Sequence changes in a nanobody against a SnoaL-like domain protein

The target was the SnoaL-like domain-containing protein from Frankiaceae.

Target sequence: MDLADRLALGELPARYGDLIDDRNWRDLDQIFLADATFEIPGQVLDGLAEIRAFMVQARHPRTHIMTNIYVDETPDGVILRFRLVGMRPDGRISSGRYRDVVVRRPDGWRVARRVFTATPYEESA

Starting nanobody sequence: QVQLQESGGGLVQAGGSLRLSCAASGNISSIERMGWYRQAPGKEREFVAAIYSTGSTLYADSVKGRFTISRDNAKNTVYLQMNSLKPEDTAVYYCASGLRKYWGQGTQVTVSS

Structure prediction before any mutation:
């Protein structure tokens, strides 16, 4: 893939974070395919309509900071990996990882399949 | 394999109620997600509601507050309670398991004004 594609893929996590922080659910089609899947702990959201419904209902960090972004070309497709650092309204930090299968569309890149894994902030003995 | 059979559709006046049932031939307690969708003539099938193995539920904005999804694992059945029905709710309603892998045959809901 060319440099323009790598730059566009690097921006995709930031664009997602801003859409969520701005509560802009309408424009989530700039991120997800209509038939995208989004796996979170205990739930698999099937399609953009279901993803939107989840975003409306969920409690979100105040701010999503997406970082440590890698673009991997694999035999199974283009993979985007990145981390979340979320600032919550109560002052706690949310942390986790995303693994996205991304596809190129005529008007840009879109997430086809996303898996979010929460990172335990504190471990018990 | 899971087989799904919807029932409970029919004709109802605007403002009325219906309860749809989706009977499954497999054990639904192991299925992470069950959903309801609907399709009006000439339109694409759209999401209505989902229920997850955790007990969490989600609703499309157009039905939130009027429709309630629930399940009874002992009866292997998922329900959609539809209240305050509107003419725009007229559609064939489908239940689906998993990532839209198994679908029922559909049940017609018609809401007259």
């Amino acid at each position: 893939m060319d440099l323009a594609d790598r730059l566009a893929l690097g921006e995709l996590p930031a664009r997602y974070g801003d859409l969520i922080d701005d509560r802009n659910w309408r424009d989530l089609d700039q991120i997800f395919l209509a038939d995208a899947t989004f796996e979170i702990p205990g739930q698999v959201l099937d399609g953009l309509a279901e993803i939107r419904a989840f975003m409306v209902q969920a409690r979100h960090p105040r701010t999503h900071i997406m970082t440590n972004i890698y673009v991997d070309e694999t035999p199974d497709g283009v993979i985007l990996r990145f981390r979340l650092v979320g600032m919550r309204p109560d002052g706690r930090i949310s942390s986790g990882r995303y693994r996205d299968v991304v596809v190129r569309r005529p008007d840009g890149w879109r997430v086809a399949r996303r898996v979010f894994t929460a990172t335990p902030y504190e471990e018990s003995a | 394999q899971v087989q799904l059979q919807e029932s409970g559709g029919g004709l109802v006046q605007a403002g009325g109620s219906l309860r749809l049932s989706c009977a499954a031939s497999g054990n639904i307690s192991s299925i992470e997600r069950m959903g309801w969708y609907r399709q009006a003539p000439g339109k694409e099938r759209e999401f209505v509601a989902a229920i997850y193995s955790t007990g969490s539920t989600l609703y499309a904005d157009s039905v939130k507050g009027r429709f309630t999804i629930s399940r009874d694992n002992a009866k292997n059945t998922v329900y959609l309670q539809m209240n305050s029905l509107k003419p725009e709710d007229t559609a064939v309603y489908y239940c689906a398991s998993g990532l839209r892998k198994y679908w029922g045959q559909g049940t017609q809901v018609t809401v007259s004004s």

Everything reported here, structures and outcomes alike, came from computational prediction; nothing was measured in an assay.

The starting nanobody served as the first incumbent, and residues were numbered sequentially along each chain as shown. The first variant carried Y52V, a tyrosine-to-valine mutation in CDR2. In the incumbent, the binder's Tyr52 packed against the target's Gln43 and Leu45 and hydrogen-bonded to the target's Glu50. Upon Y52V, the complex with the target was predicted to form far less readily, and the incumbent stayed in place. The model could not settle on a trustworthy placement for Val52, so its contacts cannot be read in detail. A likely reason is that valine is smaller than tyrosine and has neither the aromatic ring nor the hydroxyl group, so it could replace neither the packing nor the hydrogen bond.

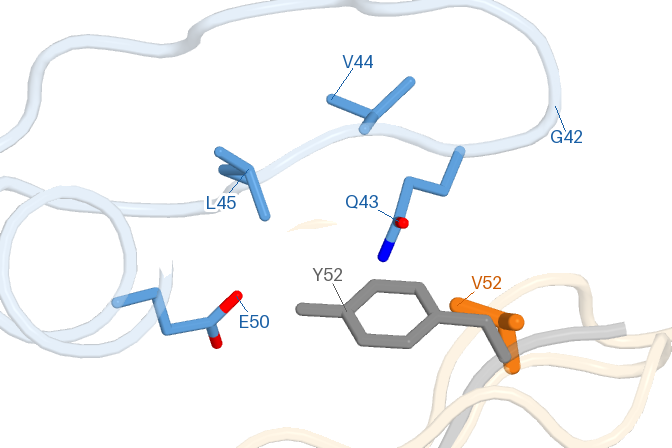
Close-up of Y52V, with the old side chain in gray, the new one in orange, and the target's Gly42, Gln43, Val44, Leu45 and Glu50 in blue. Throughout, dashed lines are the polar contacts of just the one model drawn; the discussion ignores those that don't recur across predictions.

The next variant carried R33K, in CDR1. The incumbent's Arg33 lay against the target's Asp46 and Glu50 and formed a salt bridge with Glu50. Basically, R33K was predicted to push binding upward, and the variant became the new incumbent. Lys33 kept the salt bridge with Glu50 and added a hydrogen bond to the backbone of the target's Val44. The neighborhood shifted too: the binder's Tyr37 gained a hydrogen bond to Glu50, while Tyr52 exchanged its hydrogen bond to Glu50 for one to the backbone of Val44. Phe47 lost its packing on Ala49, and Leu58 lost its packing on Gln57. The inference is that lysine preserved the positive charge that suits an acidic partner, while the rearranged polar contacts more than made up for the lost packing.

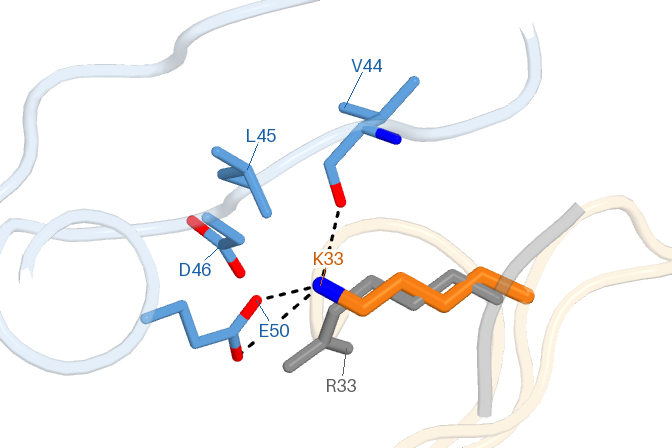
Close-up of R33K, with the target's Val44, Leu45, Asp46 and Glu50.

T57N came next, in CDR2. The binder's Thr57 met the target through its own backbone, which hydrogen-bonded to Gln57 of the target. Given T57N, the model expected binding that was essentially unaltered, and the incumbent was kept. Asn57 made the same backbone hydrogen bond, although the nearby Leu58 lost its packing on the target's Glu50. Probably the exchange mattered little because the main contact here did not depend on the side chain.

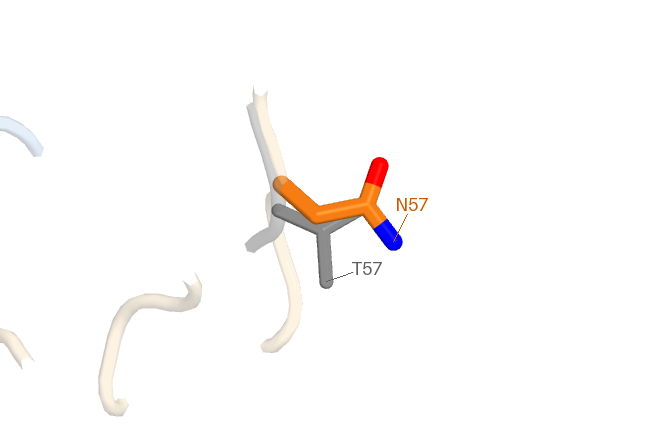
Close-up of T57N; no target residue lies close enough to be drawn.

The following variant carried L99Y, in CDR3. In the incumbent, the binder's Leu99 made only slight contact with the target's Val44 and Asp46. Incorporating L99Y was predicted to reduce affinity, so the incumbent remained. Tyr99 did pack against Val44, but the slight contact with Asp46 was gone. One possible reason is that the bulkier aromatic ring was harder to accommodate here than leucine.

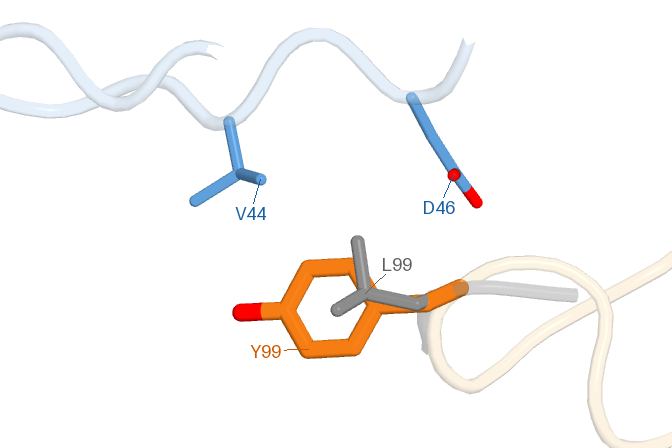
Close-up of L99Y, with the target's Val44 and Asp46.

Y52N returned to the CDR2 tyrosine. By this stage the binder's Tyr52 packed on the target's Gln43 and Val44 and hydrogen-bonded to the backbone of Val44. Upon Y52N, the complex with the target was predicted to form far less readily, and the incumbent was unchanged. Again the model gave no reliable placement from which to read the new residue's contacts. Asparagine is polar and can hydrogen-bond, but it is smaller and lacks the aromatic ring, which suggests that polarity alone was not enough at this position.

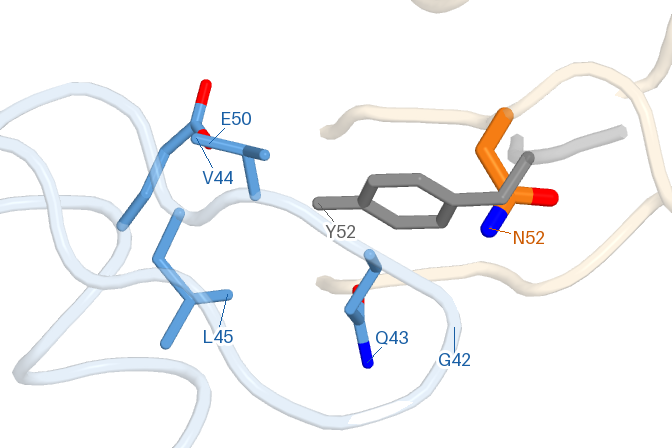
Close-up of Y52N, with the target's Gly42, Gln43, Val44, Leu45 and Glu50.

R100S changed a CDR3 arginine. In the incumbent, the binder's Arg100 packed against the target's Asp46. Basically, R100S was predicted to push binding nowhere in particular, and the incumbent held. Ser100 made no lasting contact with the target. Since a small, neutral residue could stand in for a large, charged one at no clear cost, Arg100 was probably contributing little in this design.

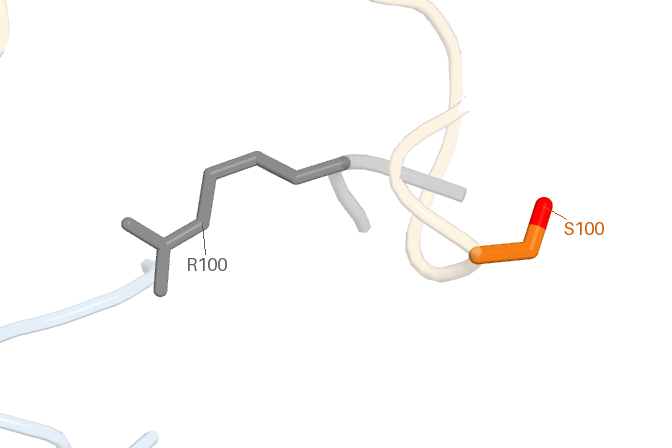
Close-up of R100S, with the old binder laid onto the new pose; no target residue lies close enough to be drawn.

E32T was a CDR1 mutation. The binder's Glu32 only grazed the target's Val44. Given E32T, the model expected binding that was about the same, so the incumbent was retained. Thr32 had no stable contact with the target, while Leu58 elsewhere in the binder gained packing on the target's Gln57. The likeliest reading is that a side chain with so little contact had little to lose.

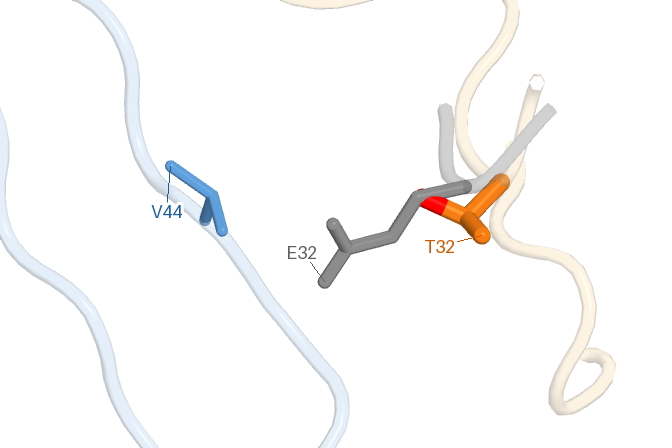
Close-up of E32T, with the target's Val44.

L58V shortened a CDR2 leucine. The incumbent's Leu58 packed on three residues along a helical stretch of the target: Glu50, Ala53 and Phe54. Incorporating L58V was predicted to reduce affinity by a large margin, and the incumbent stayed. The model did not arrive at a dependable placement for Val58. Valine is also nonpolar, so the plausible difference is size: it is shorter than leucine and offers less surface for packing.

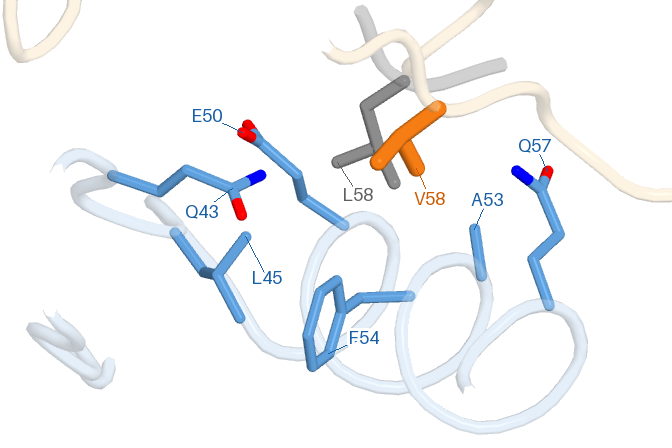
Close-up of L58V, with the target's Gln43, Leu45, Glu50, Ala53, Phe54 and Gln57.

Y59W exchanged one aromatic residue for another, also in CDR2. The binder's Tyr59 had only marginal contact with the target's Ala53 and Gln57. Upon Y59W, the complex with the target was predicted to form more readily, and this variant became the incumbent. Trp59 packed on Gln57 and hydrogen-bonded to it through its own backbone, while the backbone hydrogen bond from the binder's Thr57 to the same target residue disappeared. The improvement may reflect tryptophan's larger aromatic surface, which gave more packing against Gln57.

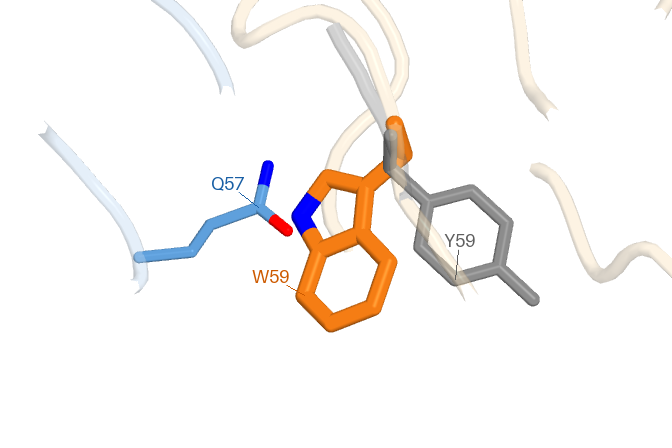
Close-up of Y59W, with the target's Gln57.

L58V was then made again, this time alongside Trp59. The binder's Leu58 still packed on the target's Glu50, Ala53 and Phe54. Basically, L58V was predicted to push binding sharply downward, and the incumbent was kept. This time the contacts could be read: Val58 still packed on Glu50 and Phe54 but no longer on Ala53. Hydrogen bonds from Lys33 to the backbone of Val44 and from Tyr37 to Glu50 were lost, and Tyr52 switched its hydrogen bond from the backbone of Val44 to Glu50. Valine's shorter side chain would account for the lost packing on Ala53, though the contacts do not show how that loss was linked to the wider changes.

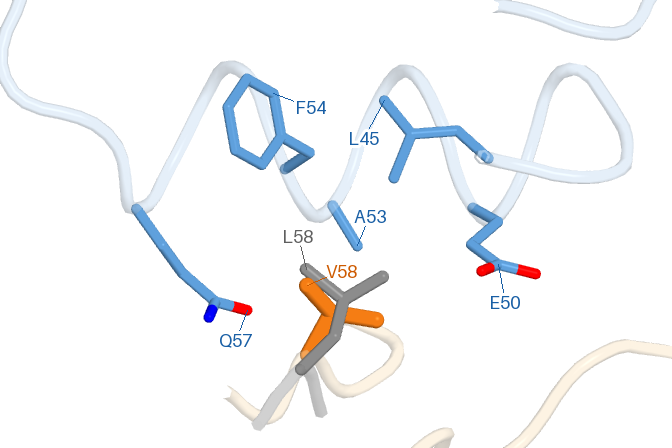
Close-up of L58V beside Trp59, with the target's Leu45, Glu50, Ala53, Phe54 and Gln57.

L58R placed a long, charged side chain at the same position, where Leu58 had the same three packing partners. Given L58R, the model expected binding that was greatly diminished, and the incumbent remained. No trustworthy placement emerged for Arg58. The probable difficulty is that a charged group is a poor replacement for leucine beside the nonpolar side chains of the target's Ala53 and Phe54, even with Glu50 nearby.

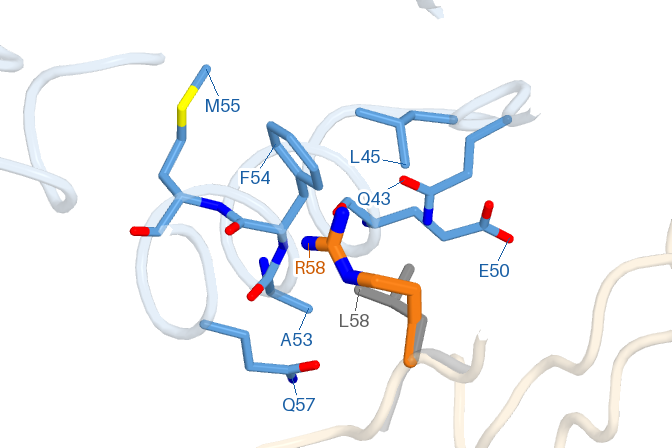
Close-up of L58R, with the variant laid onto the earlier design's pose and the target's Gln43, Leu45, Glu50, Ala53, Phe54, Met55 and Gln57.

L99F went back to CDR3. The binder's Leu99 now packed on the target's Val44 and Asp46. Incorporating L99F was predicted to reduce affinity, so the incumbent stood. Yet Phe99 packed on the same two residues, and the binder's Thr57 regained its backbone hydrogen bond to Gln57. The contacts therefore do not explain the decline.

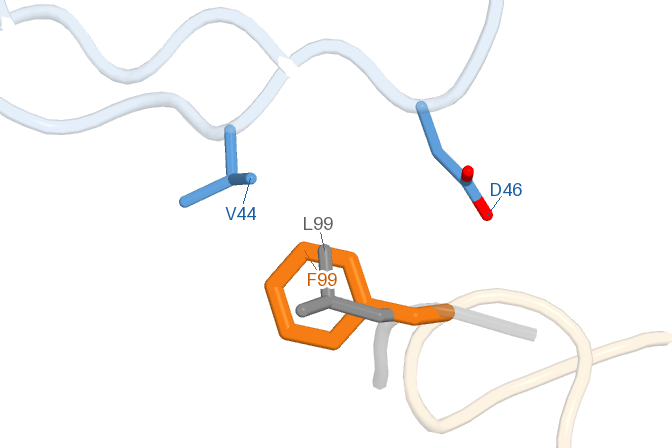
Close-up of L99F, with the target's Val44 and Asp46.

L99R put a positive charge where Leu99 had been packing on the target's Val44 and Asp46. Upon L99R, the complex with the target was predicted to form more readily, and the variant became the incumbent. Arg99 kept both packing contacts and added a salt bridge with Asp46, while the neighboring Arg100 lost its own salt bridge with that residue. Arginine's positive charge probably suited the acidic Asp46 better than leucine's neutral side chain did.

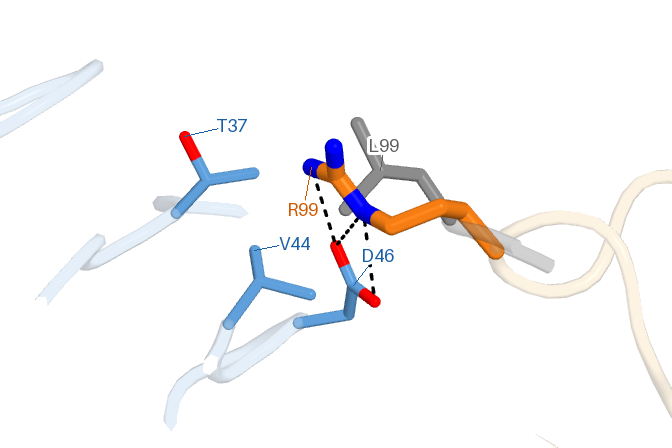
Close-up of L99R, with the target's Thr37, Val44 and Asp46.

T57N was made once more, now in the presence of Arg99. The binder's Thr57 again used its backbone to hydrogen-bond to the target's Gln57. Basically, T57N was predicted to push binding nowhere, and the incumbent was retained. Asn57 made only faint contact with Gln43 and Gln57, without the backbone hydrogen bond, while the binder's Thr54 gained a hydrogen bond to the backbone of Gly42. That new bond may have offset the lost one.

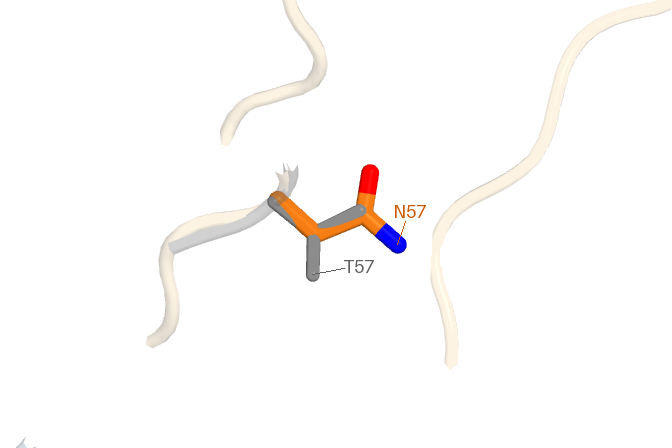
Close-up of T57N beside Arg99; no target residue lies close enough to be drawn.

R100H changed the neighboring CDR3 arginine, which packed on the target's Asp46. Given R100H, the model expected binding that was roughly unaltered, and the incumbent stayed. His100 still packed on Asp46 and gained a hydrogen bond to Glu50, while the binder's Phe47 gained packing on Ala53. These additions brought no clear predicted benefit, and the contacts do not show why.

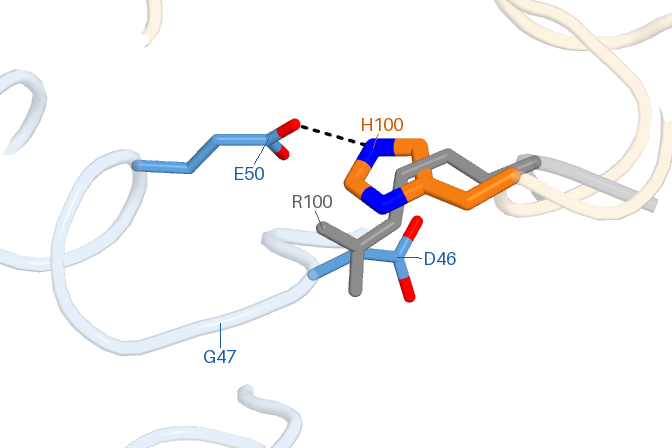
Close-up of R100H, with the target's Asp46, Gly47 and Glu50.

Y52L replaced the CDR2 tyrosine, which packed on the target's Gln43 and Val44 and hydrogen-bonded to the backbone of Val44. Incorporating Y52L was predicted to reduce affinity, and the incumbent was not replaced. Leu52 packed on Gln43 and Leu45. Elsewhere in the binder, Phe47 gained packing on Ala49, and Ser53 gained a hydrogen bond to the backbone of Gly42. Leucine could supply nonpolar packing, but its side chain cannot hydrogen-bond, which probably left tyrosine's polar role unfilled.

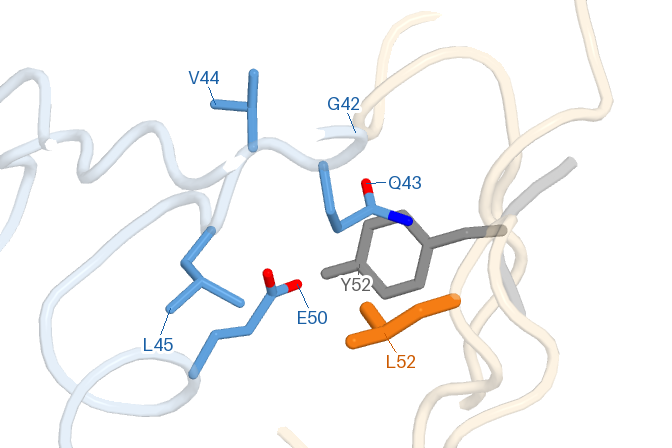
Close-up of Y52L, with the target's Gly42, Gln43, Val44, Leu45 and Glu50.

The best design overall was therefore the incumbent carrying R33K, Y59W and L99R, predicted to bind far better than the starting nanobody.

Final nanobody sequence: QVQLQESGGGLVQAGGSLRLSCAASGNISSIEKMGWYRQAPGKEREFVAAIYSTGSTLWADSVKGRFTISRDNAKNTVYLQMNSLKPEDTAVYYCASGRRKYWGQGTQVTVSS

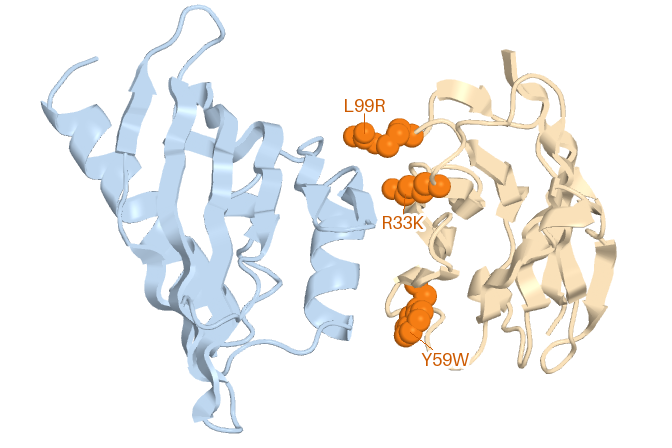
The whole final complex, with the target in pale blue, the binder in pale orange, and the side chains that differ from the start as orange spheres.

Taken together, the predictions favored a binder that meets this target with positive charge near its acidic residues and well-fitted packing along its helical surface. At binder position 33, lysine was favored over arginine; both are positively charged, and in the final model Lys33 formed salt bridges with the target's Asp46 and Glu50. At position 99, arginine was favored over leucine, and leucine over tyrosine or phenylalanine, so a positive charge near Asp46 looked useful and an aromatic ring did not.

In CDR2, position 52 called for tyrosine, which combines an aromatic ring with hydrogen-bonding ability: valine and asparagine were predicted to be far worse, and leucine worse. Position 58 called for leucine, with both the shorter valine and the charged arginine best avoided. Tryptophan was favored over tyrosine at position 59, though no other residue was tried there. Positions 32, 57 and 100 tolerated the changes tested, which makes them less promising places to seek large gains. Tyr37 and Phe47 also touched the target but were never varied, so their importance remains open.